# Side-chain replacements in a minibinder against a tetratricopeptide repeat protein

Target, a tetratricopeptide repeat protein from an Acidimicrobiia bacterium: MSRPDDLIDEEEAHHHFAAAAFNAVWDLLDVGERSAEDDDLLIDTAFASRWHWRHRADAEPRNFAISAWQLARVHAVTGRNERALEFGRESLDICEREDLSPFYVAYAHEAIARAAHGIGDEDLMAEHLRLGREAAADVEDAEHRQPLEDDLATIG

Starting binder, 64 residues: MKAIDEMTAEEVIAELREAIREFPDGKASKEALREIEAYEADPSPSSEALARLIKLLFRMAGAR

The target site is mostly helical. It offers an aromatic surface (W69, F103, Y104, Y107), a neighboring stretch from E143 to P147, and a helix running from H16 past W26 to D30. The starting binder meets these with helix 3, its N-terminal loop and the region around its F23.

All structures and outcomes here are computed rather than measured, with binding changes reflecting how a model rates each predicted interface. Each trial modifies the reference, the best design so far, and replacements always name binder residues.

## Trial 1: S29N+K55E+A61I

The S29N+K55E+A61I variant is predicted to bind far worse and is dropped. The model cannot place it reliably. In helix 3, K55 lies against target P147 and A61 grazes target F22, while S29 in helix 2 has no steady partner. Glutamate near target D151 might be repelled, but no replacement is isolated.

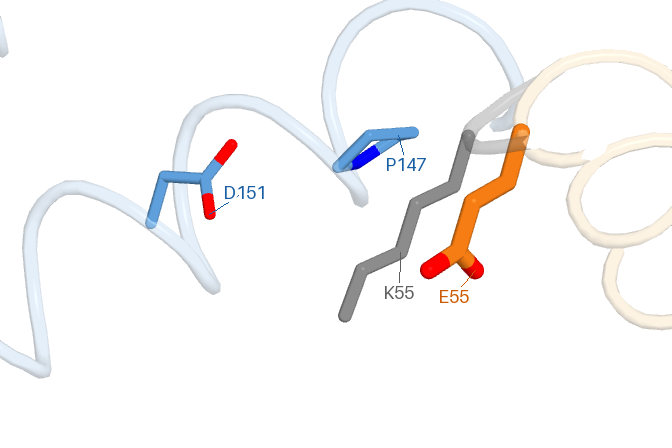
K55E beside target P147 and D151, with the old side chain in gray, the new one in orange and target residues in blue. In every panel, a dashed line is a polar contact in that particular model; only those that persist from model to model count as bonds in the text.

## Trial 2: G26A+K27S+A51S

Consider G26A+K27S+A51S, which improves predicted binding and becomes the reference. In helix 3, S51 adds what alanine cannot, a side-chain hydrogen bond to the target's E143 backbone, and also reaches P147. Binder A26, in a loop, now rests against target N23, and binder S27, opening helix 2, makes a backbone hydrogen bond to target D27. Elsewhere, binder K55 gains a salt bridge to target D151. The small residues appear to fit closely, though they share the credit.

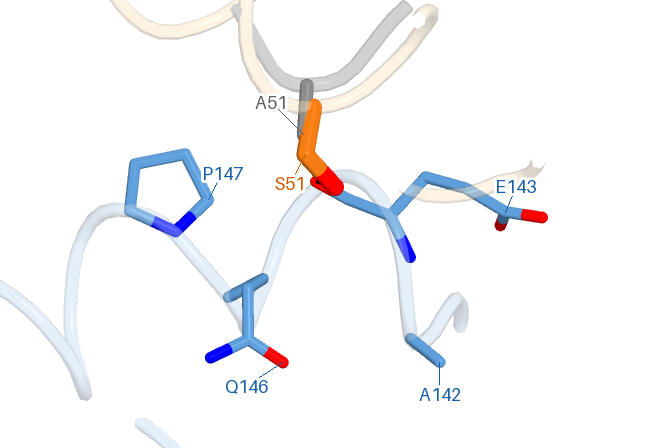
A51S with target A142, E143, Q146 and P147.

## Trial 3: A3V+F58L+R59Y

Against the reference, A3V+F58L+R59Y falls far behind in predicted binding. V3, in the N-terminal loop, gains contact with target Y104. In helix 3, L58 keeps the target partners W69, F103 and Y107 but offers them no ring. Y59 trades arginine's salt bridge with target D30 for hydrogen bonds to R73 and D151. The new contacts evidently do not compensate for what is lost.

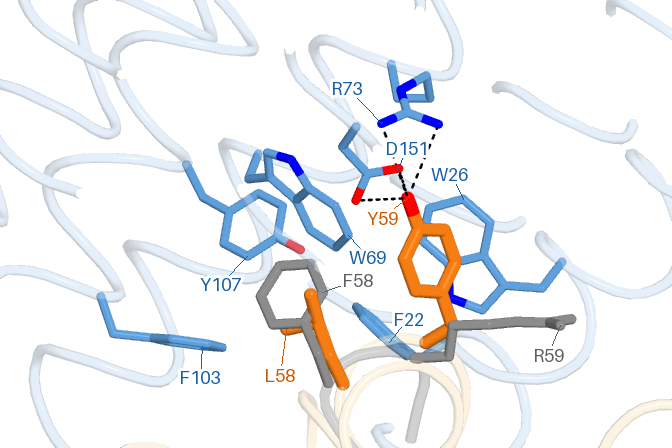
R59Y and F58L among target W26, W69, R73, F103, Y107 and D151.

## Trial 4: A28R

The A28R variant brings no predicted gain or loss, and the reference stands. In helix 2, alanine only brushes target D27, whereas arginine lies along target W26 and forms a salt bridge with D30. Binder R59 loses its own bridge to D30, so the charge pairing may simply have changed hands.

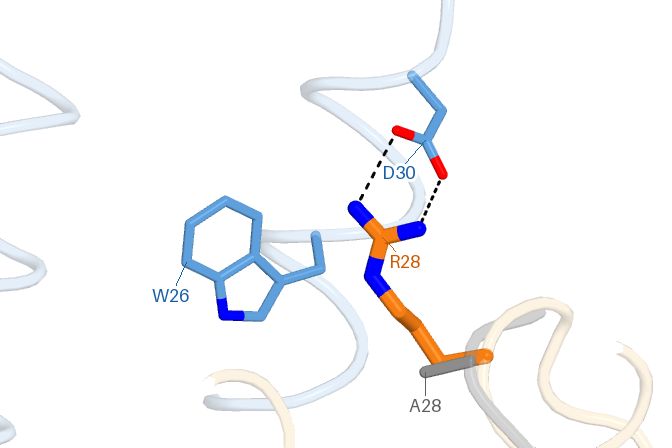
A28R with target W26 and D30.

## Trial 5: L50Y

Consider L50Y, which leaves predicted binding about the same and is not retained. The larger helix 3 side chain extends from target E143 to H144, but binder I54 loses contact with E143 and the bridge from binder K55 to target D151 disappears. These changes plausibly cancel.

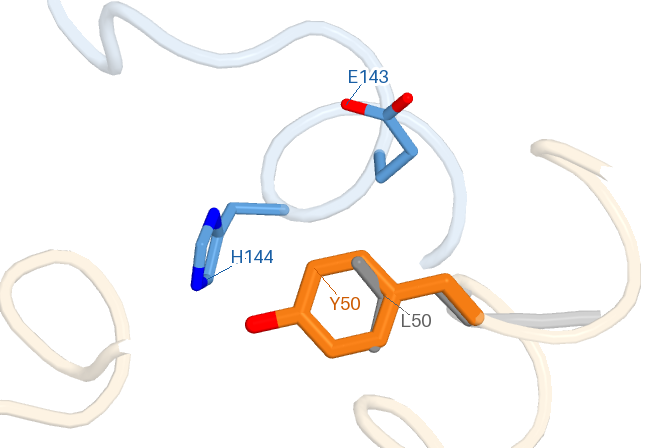
L50Y with target E143 and H144.

## Trial 6: A3N+I4M

The A3N+I4M set underperforms the reference in predicted binding. Both N-terminal residues touch target Y104, and M4 preserves the backbone hydrogen bonds to Y104 and H144. The losses are farther away, including binder I54 against target F103 and the backbone bond from binder G62 to target W53. The local contacts do not explain the decline.

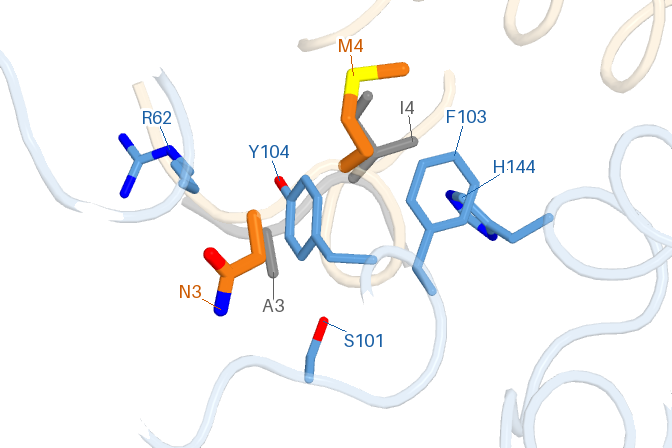
I4M and A3N near target S101, F103, Y104 and H144.

## Trial 7: F23Y+A26M+G62P

The F23Y+A26M+G62P variant is expected to bind worse and is set aside. In the loop before helix 2, Y23 keeps target H16 and A19 but loses A20, while M26 retains target N23. P62, late in helix 3, loses glycine's backbone hydrogen bond to target W53. Proline lacks an amide hydrogen and strains helices, making it a plausible contributor.

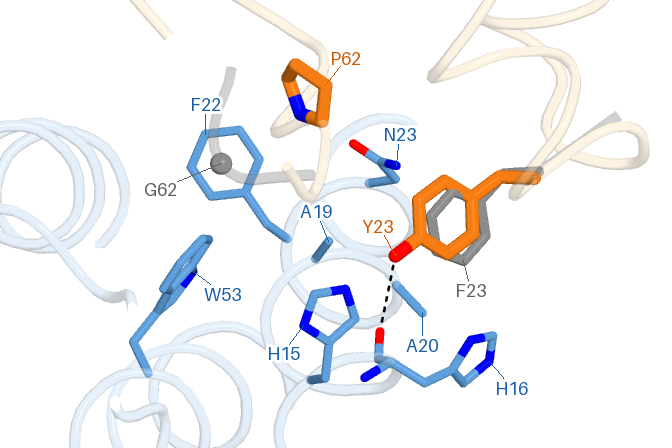
F23Y and G62P with target H16, A19, A20 and W53.

## Trial 8: F58V+A61S

Consider F58V+A61S, which weakens predicted binding. S61 settles against target I66, and V58 still touches target W69, F103 and Y107. Valine is smaller than phenylalanine and less suited to a helix, so the same partners may conceal a looser fit.

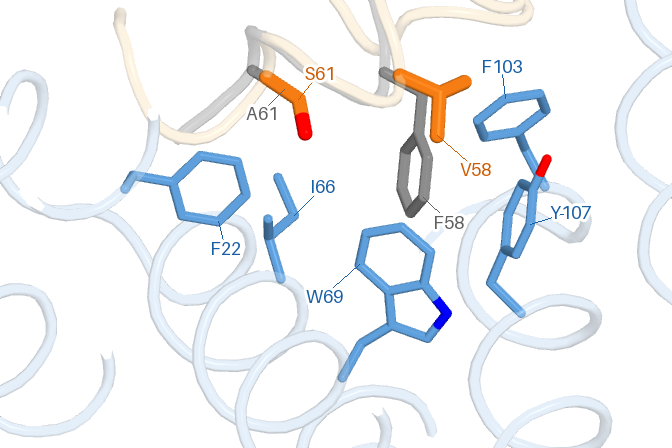
F58V and A61S with target I66, W69, F103 and Y107.

## Trial 9: A3L+S51L+F58V

The A3L+S51L+F58V set ranks far below the reference in predicted binding. No dependable complex emerges, so new contacts cannot be assigned. Leucine at 51 cannot make serine's hydrogen bond to target E143 and may crowd that stretch, but the smaller residue at 58 and the larger one at 3 could also contribute.

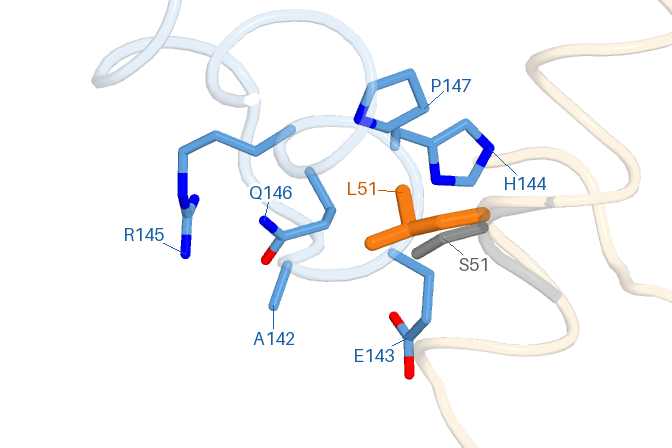
S51L laid onto the earlier design's pose, beside target E143, Q146 and P147.

## Trial 10: A28L

The A28L variant is predicted to bind better and becomes the reference. Leucine reaches target W26, giving the indole ring a nonpolar partner. Binder F58 also gains target Y104, while binder R59 gains W69 but loses its D30 salt bridge. Arginine at 28 also reached W26, without benefit, which suggests that an uncharged, hydrophobic side chain suits this spot better.

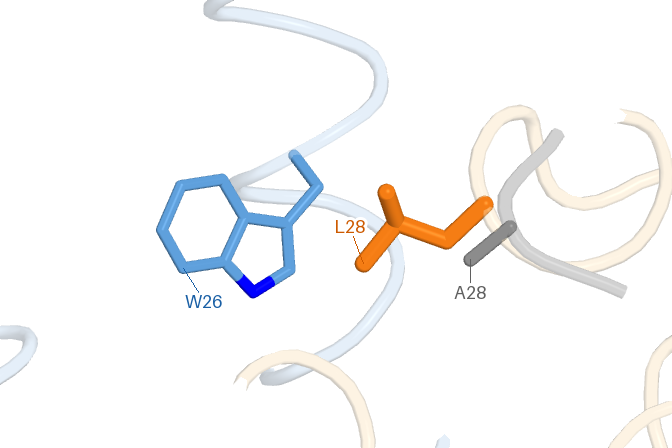
A28L with target W26.

## Trial 11: F58V+G62A

Consider F58V+G62A, which sharply lowers predicted binding. V58 loses target Y104, and A62 touches target I66 while giving up the backbone bond to W53. Binder I4 and I54 also lose contacts with target Y104 and F103, respectively, suggesting that the fit loosens across the aromatic surface.

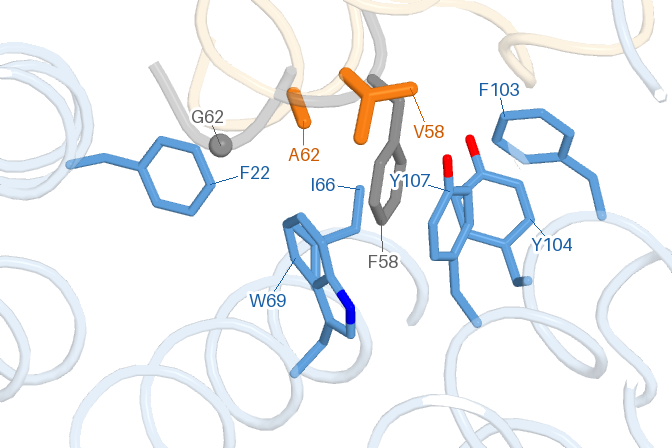
F58V and G62A with target I66, W69, F103, Y104 and Y107.

## Trial 12: F23T+S47V

In predicted binding, F23T+S47V trails the reference. T23 hydrogen-bonds to target N23 and keeps A20, but no longer covers H16 and A19. V47, in helix 3, adds target A142 to its E143 contact, while binder S51 loses its hydrogen bond to E143. Either the missing ring or that lost bond could matter.

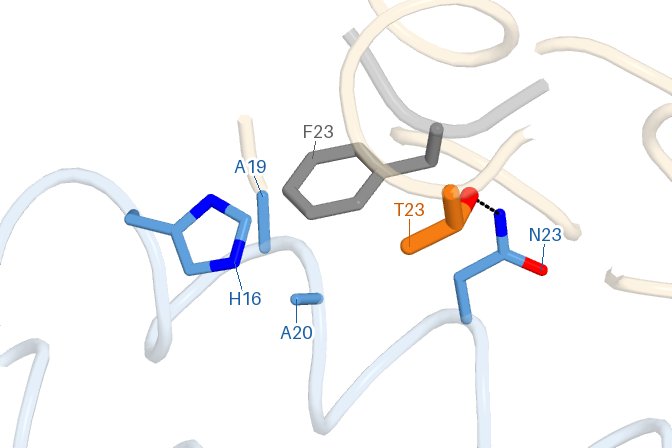
F23T with target H16, A19, A20 and N23.

## Trial 13: A3N+D5T+S27V

The A3N+D5T+S27V variant is modelled as a weaker binder and is discarded. N3 gains a hydrogen bond to target Y104, but T5, in the same loop, loses aspartate's bond to target S101 and its contact with H144. Backbone bonds from binder I4 to target Y104 and from binder M7 to target H144 also go. V27 cannot keep serine's hydrogen bond to target D30. The polar network appears to fray at both ends of the site.

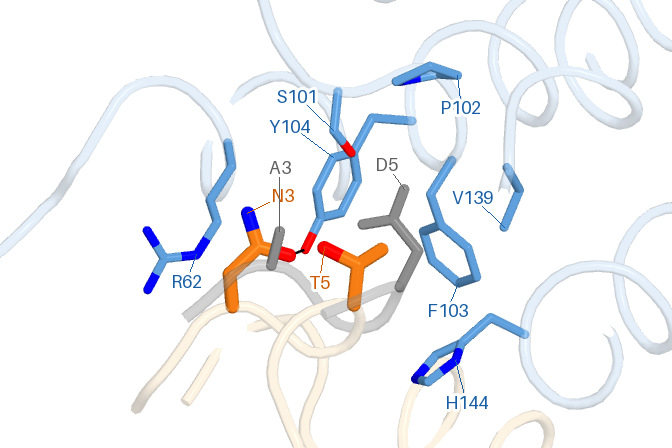
D5T and A3N with target S101, F103, Y104 and H144.

## Trial 14: M7K+F58L+G62K

Consider M7K+F58L+G62K, which greatly reduces predicted binding. The model finds no convincing placement. In the reference, these positions supply a loop backbone bond to target H144, the ring on the aromatic surface and the backbone bond to target W53. Their separate effects remain unresolved.

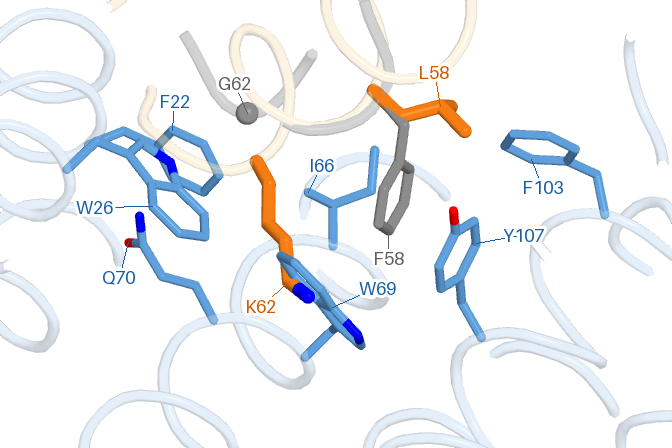
F58L and G62K laid onto the earlier design's pose, near target I66, W69, F103 and Y107.

## Trial 15: D5Q+S51H

The D5Q+S51H set is predicted to underperform the reference by a wide margin. Its position on the target is uncertain. Both replacements enlarge short hydrogen-bonding residues: D5 bonds to target S101, and S51 to the target's E143 backbone. Being polar may not suffice where the spacing calls for a short side chain.

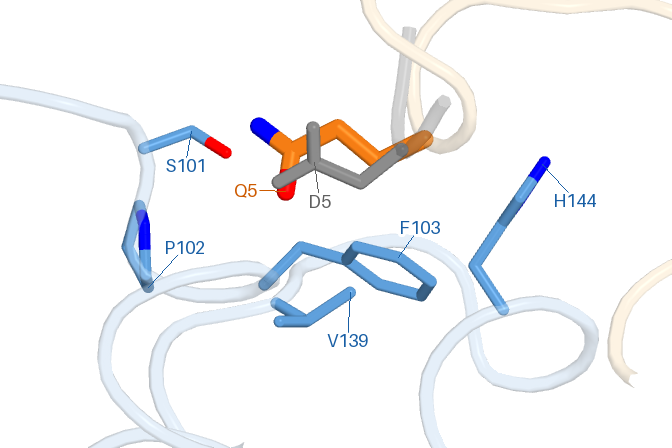
D5Q with target S101, F103 and H144.

## Trial 16: S44E+A63S

The S44E+A63S variant shows no gain or loss in predicted binding and is not carried forward. Loop position 44 has no steady target partner either way. At the end of helix 3, serine touches target A19 as alanine does, consistent with little change.

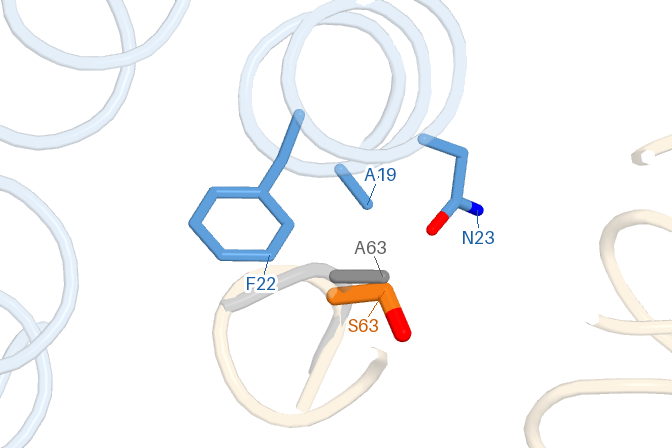
A63S with target A19, F22 and N23.

## Trial 17: I54V+K55S

Consider I54V+K55S, which strengthens predicted binding and becomes the reference. V54 gives up target E143 but keeps F103, H144 and P147. S55 stays against P147 without lysine's salt bridge to target D151. Shorter side chains may let helix 3 sit more comfortably, although the contacts do not explain the gain and neither replacement is tested alone.

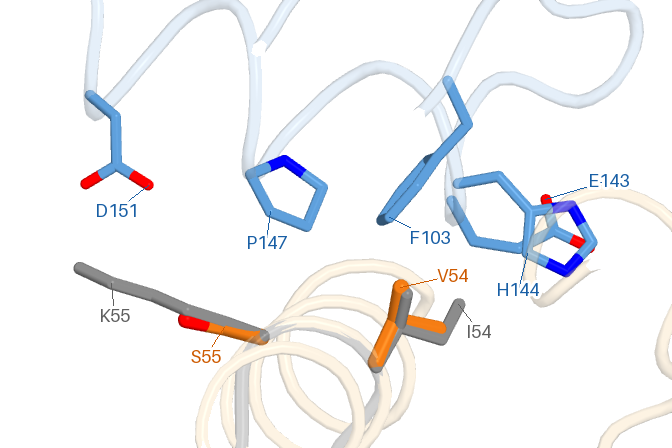
I54V and K55S with target F103, E143, H144, P147 and D151.

## Trial 18: E22A+F23L+F58Y

Compared with the reference, E22A+F23L+F58Y is predicted to bind far worse. Position 22, in helix 1, has no steady contact before or after. L23 loses target H16 and picks up N23. Y58 adds target I66 and Y104, but the whole binder shifts, so the extra contacts need not mean a better fit. The added hydroxyl may be hard to accommodate, though it is not isolated.

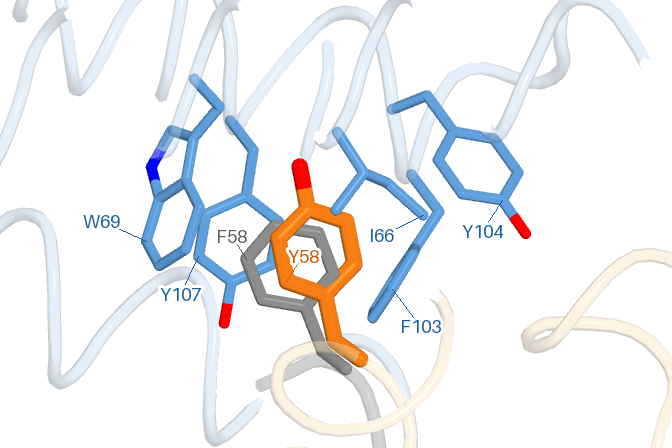
F58Y among target I66, W69, F103, Y104 and Y107.

## Trial 19: V54A

The V54A variant is predicted to bind far worse and is dropped. Alanine loses target F103 and P147 and only skims E143 and H144, while binder I4 loses its packing against target Y104. This single replacement suggests that position 54 needs enough nonpolar bulk to fill the space between F103 and P147.

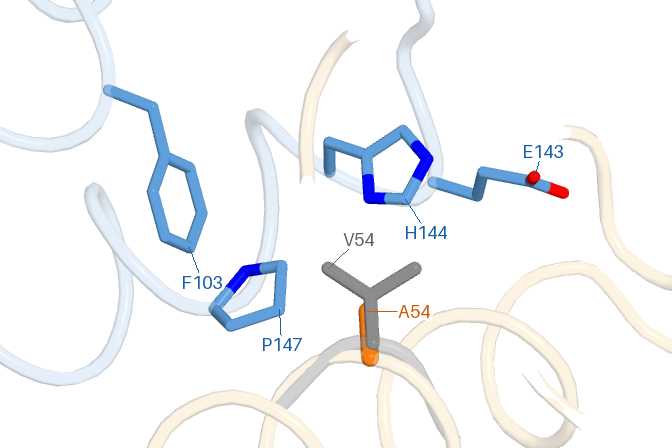
V54A with target F103, E143, H144 and P147.

## The final design

The overall best is the trial 17 design, carrying G26A+K27S+A28L+A51S+I54V+K55S. Its interface is modelled with confidence, and it is predicted to bind far better than the start.

Final sequence: MKAIDEMTAEEVIAELREAIREFPDASLSKEALREIEAYEADPSPSSEALSRLVSLLFRMAGAR

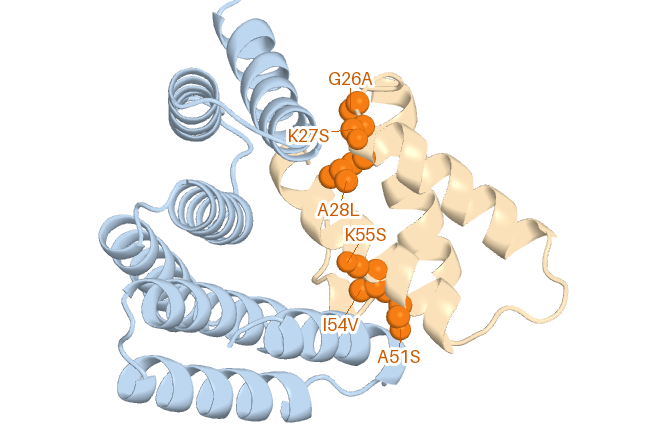
The final complex, with the target in pale blue, the binder in pale orange and side chains that differ from the start as orange spheres.

## What this target wants from a binder

The predictions favor a nonpolar center on helix 3, with binder F58 against target W69, F103 and Y107, and binder V54 between target F103, H144 and P147. They also favor leucine at binder 28 against target W26. The evidence at 28 and against alanine at 54 comes from single replacements. Every variant replacing F58 fares worse, but each carries other changes.

Around that center, the predictions favor short polar residues: binder D5 for target S101, binder S27 for target D27 and D30, and binder S51 for the target's E143 backbone. They also support keeping binder F23 over target H16, A19 and A20, small residues at binder 26 and 55, and the backbone bonds made by binder I4, M7 and G62. These preferences rest on combined replacements.

The main things to avoid are shrinking position 54 to alanine and, less certainly, adding bulk at 51, replacing F23, F58 or G62, and disturbing the N-terminal loop. Salt bridges to target D30 and D151 appear dispensable, since predicted binding improves in trials that lose them.